# Swapping side chains on a nanobody against a TonB family protein

The target is a TonB family protein from Rhodobacterales, possibly a single domain of it: SASAGRAAARYPQAVNRHLSRLRRPSARFDGAAVIAFTVGPGGGLAALGVARSSGSAEFDGLALEHLRRAVPFPDPPPGAQLSYSVTVRGR

The starting binder is a nanobody (VHH) of 115 residues: EVQLVESGGGLVQTGDSLRLSCAASGSSSRFDAMAWFRQAPGKQRELVARVTNGGYELYADFAKVRFTISRDTAKQTVYLQMSSLRPEDTAVYYCAVDLKNLLYWGQGTQVTVSS

Here is the predicted structure of the unmutated complex.
């Protein structure tokens, strides 16, 4: 429907806003990991992985857990862009 | 009265880099987020990258590691550094700003990547 089409076009904003509301990892780490993910049906995670390591396996793990804590994401409407990455920073 | 002034597009070769810039202005100067979208002929406009006032960056899958969004909050300017450009990156790139859950759009800048 037209309403569903507008929702699909706005879905990345909903994803970004959803993630930005979560507490970031409290690691006191001067670095960042890039985490790739795909939102699945009902707002779950269909895929999750490290796209670029922070250089610390421990921090990479915390960054992955940050994404896991975001489940459930807003439910994606039909046609929405589903695959993204985020930069998760330690500080 | 939101005005967006884009620059940096052009014709480049596969493997090249480009930096896009967008300066935003208007009577309410604090935007919630700034973003880049793109639209290739016959395709839907799609997010490239978005950054919130708090600095939280979100990227489309195709942009990960190759593209970097950044902003200069003092100037209300957003940048897109694009590296390792490919012919499939050919599109009109649109700057957007988010104010009170509405997106305001620039006129777009053409990026053409030849093989």
């Amino acid at each position: 429907s037209a309403s569903a089409g507008r929702a699909a076009a706005r879905y990345p904003q909903a994803v970004n806003r959803h993630l930005s509301r979560l507490r970031r990892p409290s690691a006191r780490f001067d670095g960042a990991a890039v985490i790739a993910f795909t939102v699945g049906p009902g707002g779950g995670l269909a895929a999750l992985g490290v796209a670029r390591s922070s250089g610390s396996a421990e921090f990479d793990g915390l960054a992955l857990e940050h994404l896991r804590r975001a489940v459930p994401f807003p439910d994606p409407p039909p046609g929405a862009q589903l695959s993204y990455s985020v930069t998760v920073r330690g500080r | 009265e939101v005005q967006l002034v884009e620059s940096g597009g052009g014709l480049v070769q596969t493997g090249d880099s480009l930096r896009l810039s967008c300066a935003a202005s208007g009577s309410s100067s604090r935007f919630d987020a700034m973003a880049w979208f793109r639209q290739a002929p016959g395709k839907q406009r799609e997010l490239v990258a978005r950054v919130t006032n708090g600095g939280y960056e979100l990227y489309a899958d195709f942009a990960k590691v190759r593209f970097t969004i950044s902003r200069d909050t003092a100037k209300q300017t957003v940048y897109l550094q694009m590296s390792s450009l490919r012919p499939e990156d050919t599109a009109v790139y649109y700057c957007a700003v988010d104010l009170k859950n509405l997106l305001y759009w620039g006129q777009g800048t053409q990026v053409t990547v030849s093989s």

The site has two parts. A target helix presents Pro12, Gln13, Asn16, Arg17, Leu19 and Ser20, and a neighbouring strand runs from Ser83 to Arg89. The nanobody's CDR2 and adjoining framework lie along the strand and reach the helix, while CDR3 meets Gln13 and Arg17. Numbering is sequential along each chain and follows no antibody scheme.

All structures and binding effects here are model predictions, not experimental findings. Each mutant is compared with the parent, the best design up to that point.

## Tyrosine in place of Asn101

With tyrosine in place of Asn101 in CDR3, computed binding goes down sharply. The parent's asparagine hydrogen-bonds to target Arg17, whereas the mutant cannot be placed on the target reliably. Perhaps a bulky ring cannot stand in for the small amide. The parent stays.

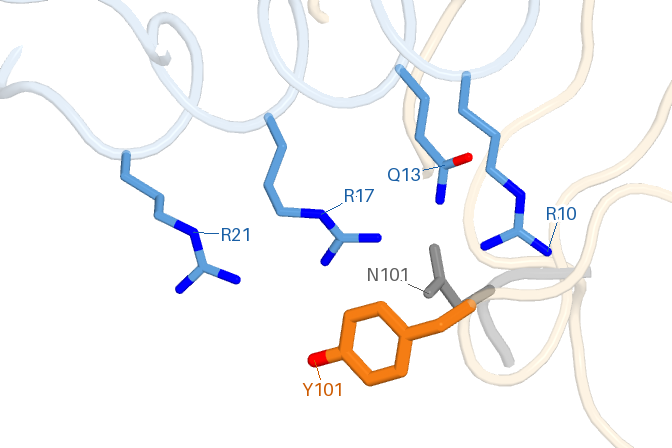
Tyrosine (new, orange) in place of Asn101 (old, gray), with target Arg10, Gln13, Arg17 and Arg21 in blue. Here and below, any dashes link polar atoms that lie close in one sampled model; the description keeps to bonds found in a majority of the models.

## Tyrosine in place of Arg50

Tyrosine in place of Arg50 in CDR2 is predicted to boost binding greatly. The arginine touches target Gln13 and hydrogen-bonds to Asn16, but holds a positive charge near target Arg17. Tyrosine rests against both Gln13 and Asn16 and adds Pro12. Relief from repulsion and a ring lying against the helix probably both help. This mutant becomes the parent.

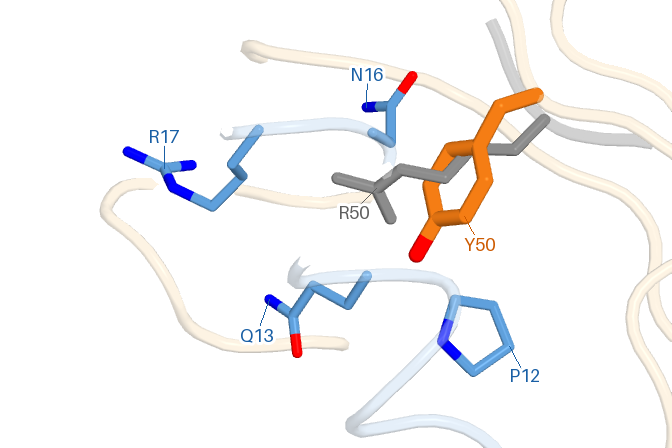
Tyrosine in place of Arg50, with target Pro12, Gln13, Asn16 and Arg17.

## Serine in place of Leu103

Serine in place of Leu103 in CDR3 makes a poorer predicted binder. It trades leucine's packing against target Gln13 for a hydrogen bond, and binder Tyr50 loses touch with target Pro12. The new bond may not repay the lost nonpolar contact, so leucine remains.

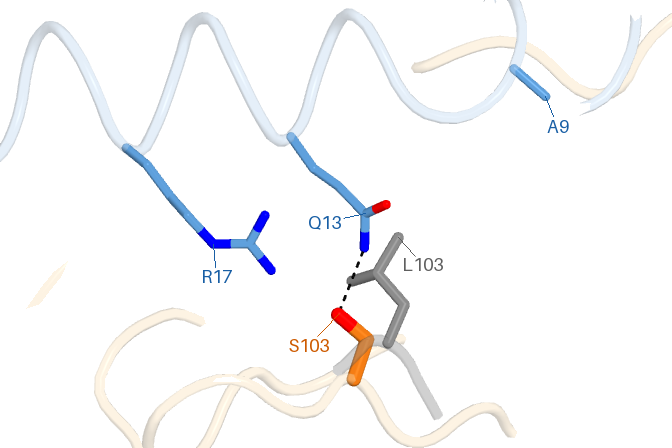
Serine in place of Leu103, with target Ala9, Gln13 and Arg17.

## Leucine in place of Glu57

The mutant with leucine in place of Glu57 in CDR2 scores far below the parent. Its backbone still pairs with target Thr87, but the salt bridge to target Arg89 disappears, as does the one between binder Asp98 and target Arg17. A greasy side chain may suit this polar spot badly, though the mutant cannot tell us which loss matters. The swap is dropped.

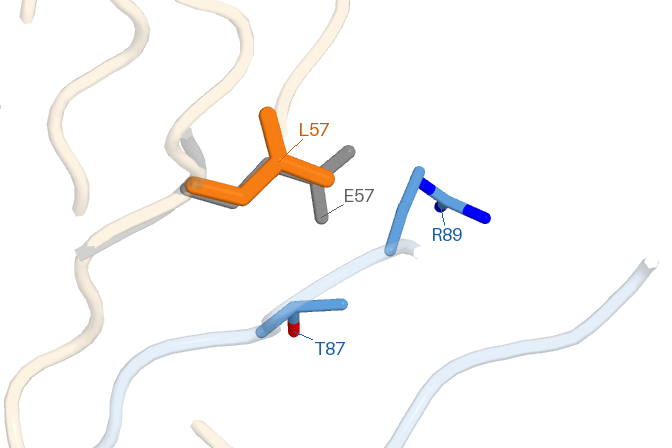
Leucine in place of Glu57, with target Thr87 and Arg89.

## Threonine in place of Leu103

Threonine in place of Leu103 leaves computed binding about level. Like serine, it hydrogen-bonds to target Gln13, but here binder Tyr50 stays against target Pro12. Threonine's extra methyl group may preserve some of the bulk that leucine supplies. The parent is unchanged.

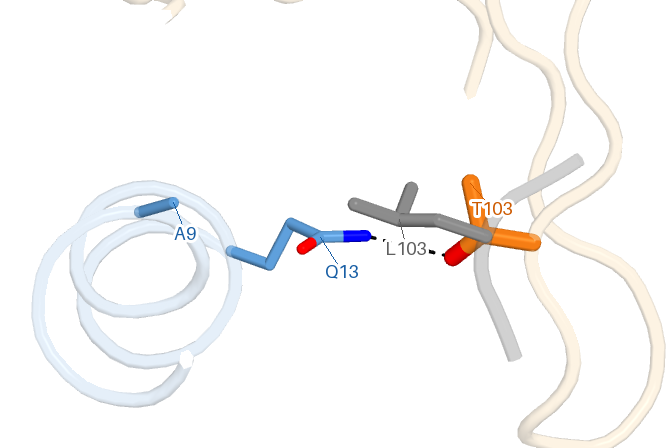
Threonine in place of Leu103, with target Ala9 and Gln13.

## Isoleucine in place of Leu58

Isoleucine in place of Leu58 in CDR2 is predicted to diminish binding severely. Leucine fits between helix and sheet, against target Asn16, Phe37 and Tyr84. Isoleucine exchanges the Phe37 contact for Val86, and binder Asp61 no longer packs against target Ser83. The two side chains are isomers, so shape is the likely problem: branching next to the backbone may shorten the reach into this pocket. Leucine is kept.

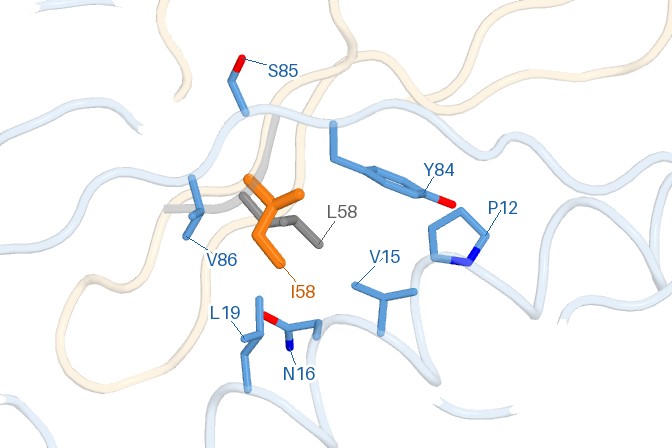
Isoleucine in place of Leu58, with target Pro12, Val15, Asn16, Leu19, Tyr84, Ser85 and Val86.

## Isoleucine in place of Asp98

Putting isoleucine in place of Asp98 in CDR3 gives a much poorer predicted binder. Aspartate forms a salt bridge with target Arg17 and a hydrogen bond to Gln13. A hydrocarbon side chain can make neither, which plausibly explains why no dependable complex emerges. The parent stands.

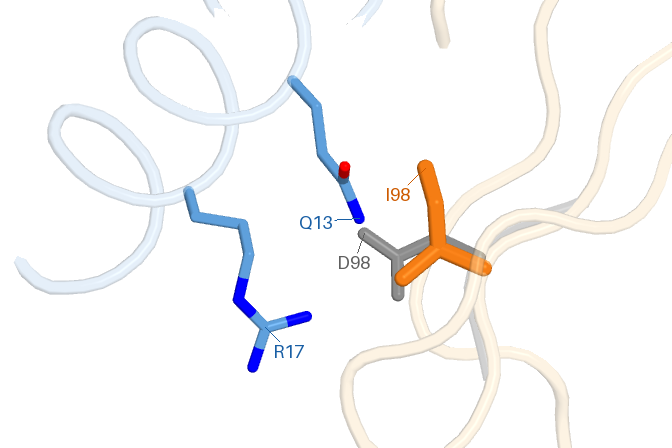
Isoleucine in place of Asp98, overlaid on the parent's pose, with target Gln13 and Arg17.

## Threonine in place of Asp98

With threonine in place of Asp98, computed binding again falls steeply. The mutant's position on the target is uncertain, even though a hydroxyl can hydrogen-bond. Both replacements for Asp98 remove the charge facing target Arg17, suggesting that the carboxylate matters, although both also branch next to the backbone. Aspartate stays.

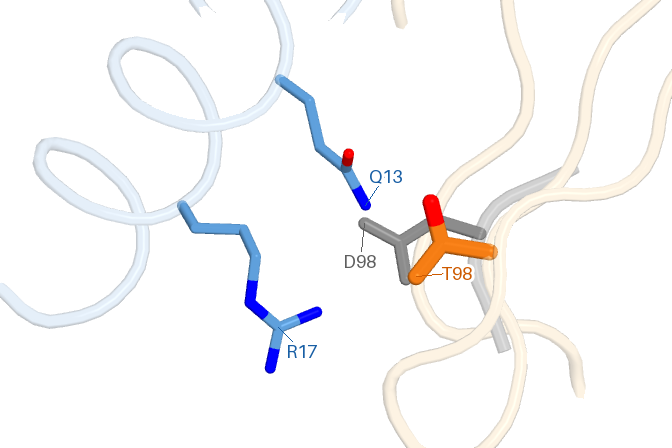
Threonine in place of Asp98, overlaid on the parent's pose, with target Gln13 and Arg17.

## Tryptophan in place of Tyr59

Tryptophan in place of Tyr59 in CDR2 scores below the parent. The backbone hydrogen bond to target Ser85 survives and the larger ring adds packing there, but binder Glu57 loses its salt bridge to target Arg89. The extra bulk may disturb how CDR2 sits along the strand. The swap is set aside.

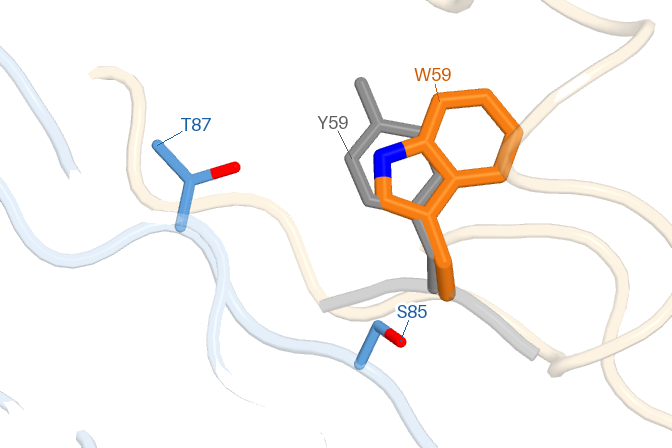
Tryptophan in place of Tyr59, with target Ser85 and Thr87.

## Methionine in place of Tyr56

Computed binding goes up with methionine in place of Tyr56 in CDR2. Tyrosine touches target Ser20, Arg24 and Val86 and hydrogen-bonds to His66. Methionine gives up Arg24 and His66 to lie against Asn16, Leu19, Ser20 and Val86, while binder Leu58 picks up target Val15. A flexible nonpolar chain seems to fit the groove between helix and strand well enough to outweigh the lost hydrogen bond. This is the new parent.

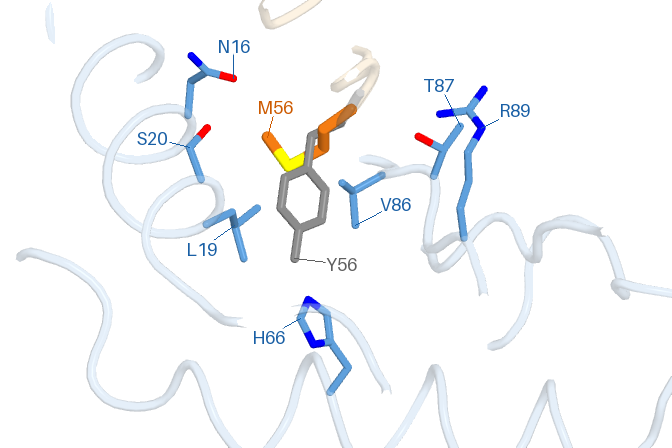
Methionine in place of Tyr56, with target Asn16, Leu19, Ser20, His66, Val86, Thr87 and Arg89.

## Threonine in place of Ser28, phenylalanine in place of Tyr50, glutamate in place of Leu102

Together, threonine in place of Ser28, phenylalanine in place of Tyr50 and glutamate in place of Leu102 make a better predicted binder. Position 28 in CDR1 has no lasting target contact before or after. Phe50 retains target Pro12, Gln13 and Asn16, so those contacts need no hydroxyl. In CDR3, Leu102 only grazes target Gln13, and Glu102 grazes Arg10 too, where its charge could be welcome. The contacts offer no clear cause, and no single swap can take the credit. All three carry forward.

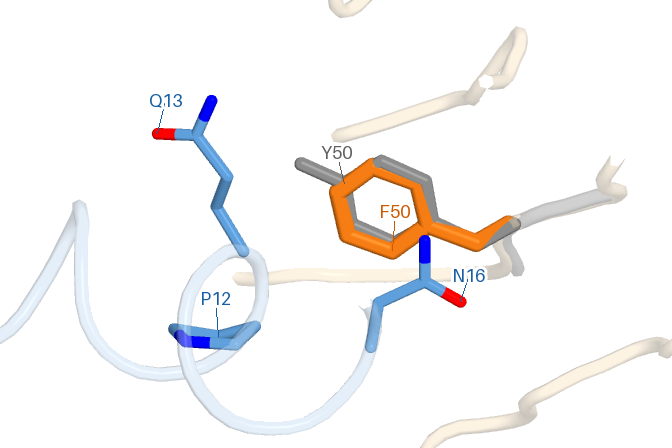
Phenylalanine in place of Tyr50, with target Pro12, Gln13 and Asn16.

## Serine in place of Asp32, leucine in place of Phe50, aspartate in place of Glu102

Combining serine in place of Asp32, leucine in place of Phe50 and aspartate in place of Glu102 is predicted to diminish binding. Ser32 in CDR1 loses the aspartate's salt bridge to target Arg17, and binder Asn101 also lets go of that arginine. Leu50 keeps target Asn16 but misses Pro12 and Gln13, while position 102 remains peripheral. Either the loosened hold on Arg17 or the missing ring could be responsible. None of the swaps is kept.

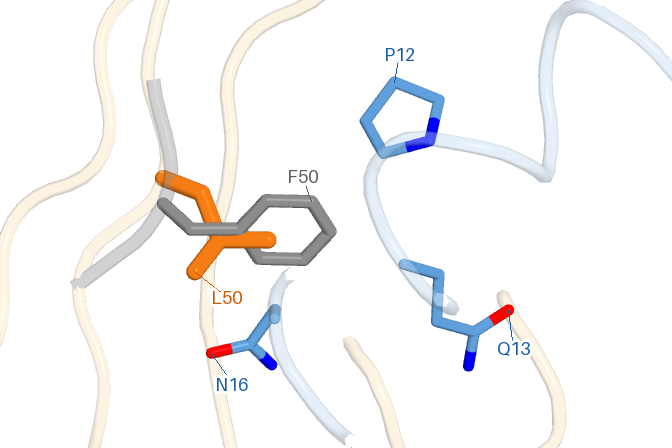
Leucine in place of Phe50, with target Pro12, Gln13 and Asn16.

## Threonine in place of Tyr59

The mutant with threonine in place of Tyr59 scores roughly the same as the parent. Both residues hydrogen-bond to target Ser85 backbone to backbone. This position apparently works through its main chain, accepting a smaller side chain more readily than the larger tryptophan. Tyrosine remains.

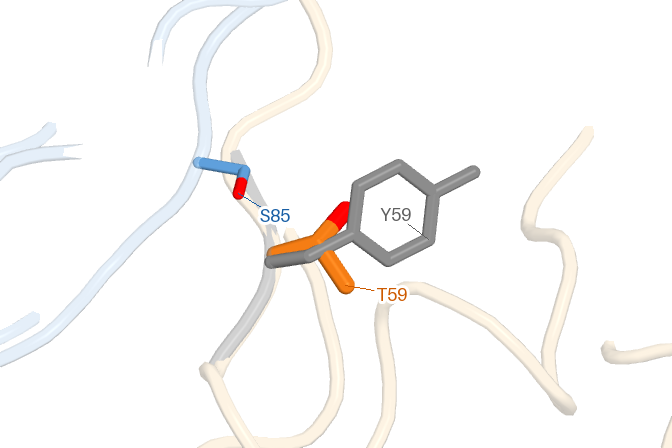
Threonine in place of Tyr59, with target Ser85.

## Lysine in place of Glu57

Lysine in place of Glu57 makes little difference to computed binding. The backbone bonds to target Thr87 persist, while the salt bridge to Arg89 is lost. That bridge therefore looks dispensable, at least in this parent, and is unlikely to explain the leucine result alone. A long polar side chain of either charge may be enough. The parent keeps glutamate.

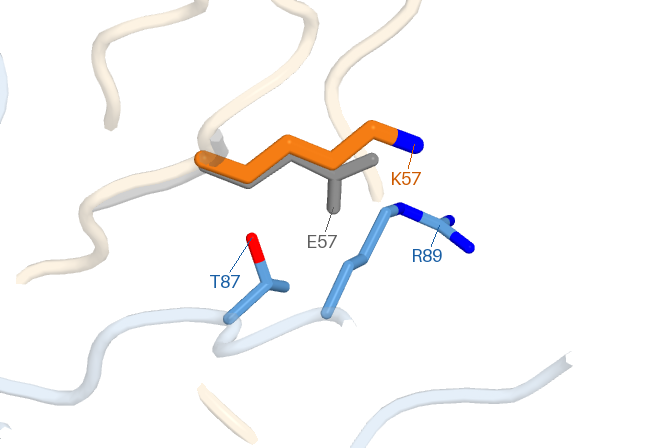
Lysine in place of Glu57, with target Thr87 and Arg89.

## Glutamine in place of Leu103

Glutamine in place of Leu103 sends computed binding far down. Leucine's contact with target Gln13 gives way to a complex too uncertain to interpret. Since threonine is tolerated, polarity alone cannot be the cause. The spot may prefer a compact side chain with some nonpolar surface. Leucine is retained.

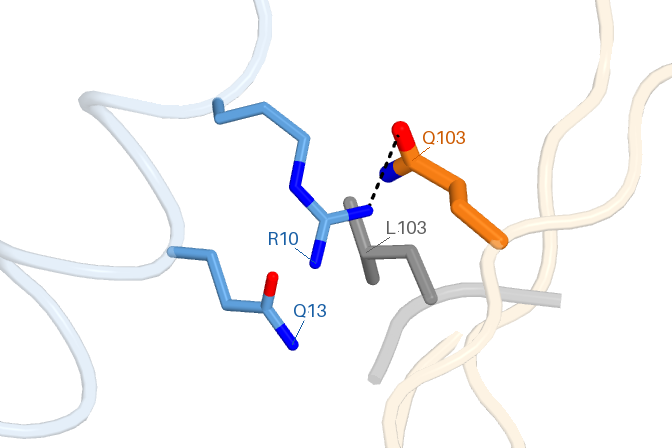
Glutamine in place of Leu103, with target Arg10 and Gln13.

## Serine in place of Phe50

With serine in place of Phe50, the mutant is a poorer predicted binder. Serine hydrogen-bonds to target Gln13 and Asn16 but gives up the ring's packing on them and on Pro12. Binder Asp32 also loses its salt bridge to target Arg17. Covering this stretch of helix appears to be worth more than bonding to it, and phenylalanine stays.

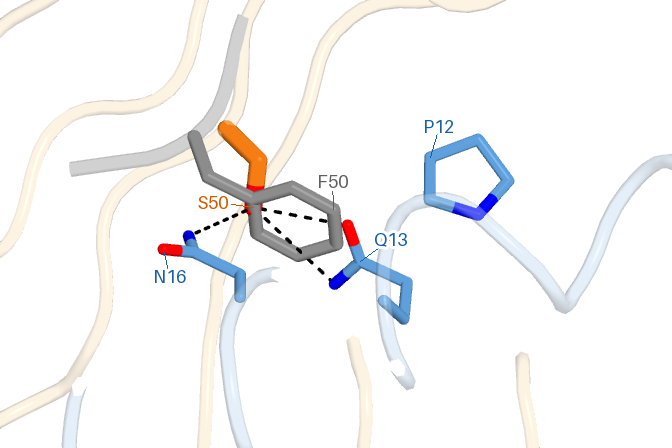
Serine in place of Phe50, with target Pro12, Gln13 and Asn16.

## Arginine in place of Phe50, phenylalanine in place of Met56, proline in place of Glu102

A mutant with arginine in place of Phe50, phenylalanine in place of Met56 and proline in place of Glu102 scores far below the parent. Arg50 hydrogen-bonds to target Asn16 but leaves Pro12. Phe56 keeps methionine's partners and adds Asn16, and Pro102 only brushes target Arg10. Binder Asp32 loses its bridge to target Arg17, and binder Glu57 its backbone pairing with target Thr87. The earlier result at position 50 makes arginine a suspect, but the three effects cannot be separated here. The parent stands.

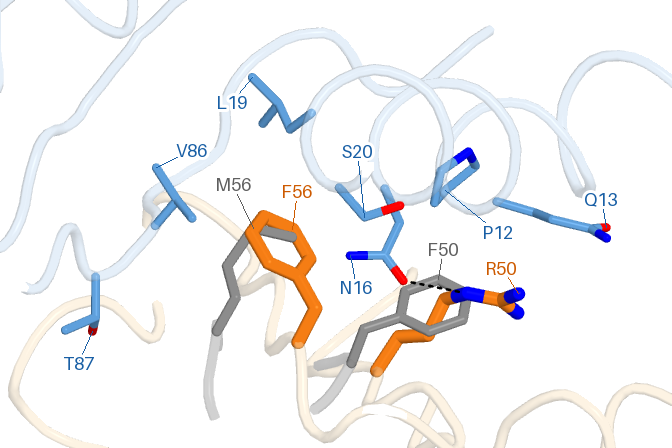
Arginine in place of Phe50 and phenylalanine in place of Met56, with target Pro12, Gln13, Asn16, Leu19, Ser20, Val86 and Thr87.

## The resulting design

The best design overall has threonine in place of Ser28, phenylalanine in place of Arg50, methionine in place of Tyr56 and glutamate in place of Leu102. It is a far better predicted binder than the starting nanobody, and its interface is modelled with confidence.

Its sequence is: EVQLVESGGGLVQTGDSLRLSCAASGSTSRFDAMAWFRQAPGKQRELVAFVTNGGMELYADFAKVRFTISRDTAKQTVYLQMSSLRPEDTAVYYCAVDLKNELYWGQGTQVTVSS

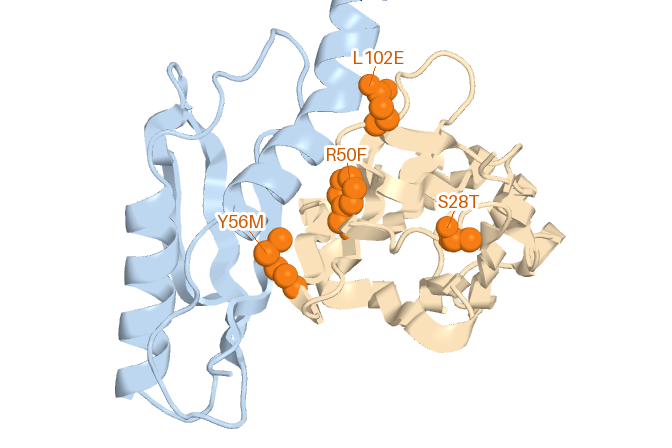
The whole final complex, with the target pale blue, the binder pale orange and the side chains that differ from the start as orange spheres.

## What this target wants from a binder

On the helix, the predictions favor an aromatic ring at binder position 50, covering target Pro12, Gln13 and Asn16. Target Arg17 is best met by binder Asp98 and Asn101, with Asp32 as a further partner that is never tested alone. At binder position 103, leucine or threonine suits target Gln13.

Between helix and strand, they favor nonpolar side chains of a particular shape: binder Met56 against target Leu19 and Val86, and binder Leu58 reaching target Phe37 and Tyr84. Along the strand, binder residues 57, 59 and 61 pair through their backbones with target Thr87, Ser85 and Ser83. Position 57 accepts glutamate or lysine, and position 59 tyrosine or threonine.

In the binder, the predictions argue against arginine or serine at 50, leucine at 57, isoleucine at 58, tryptophan at 59, removing the carboxylate at 98, tyrosine at 101, and serine or glutamine at 103.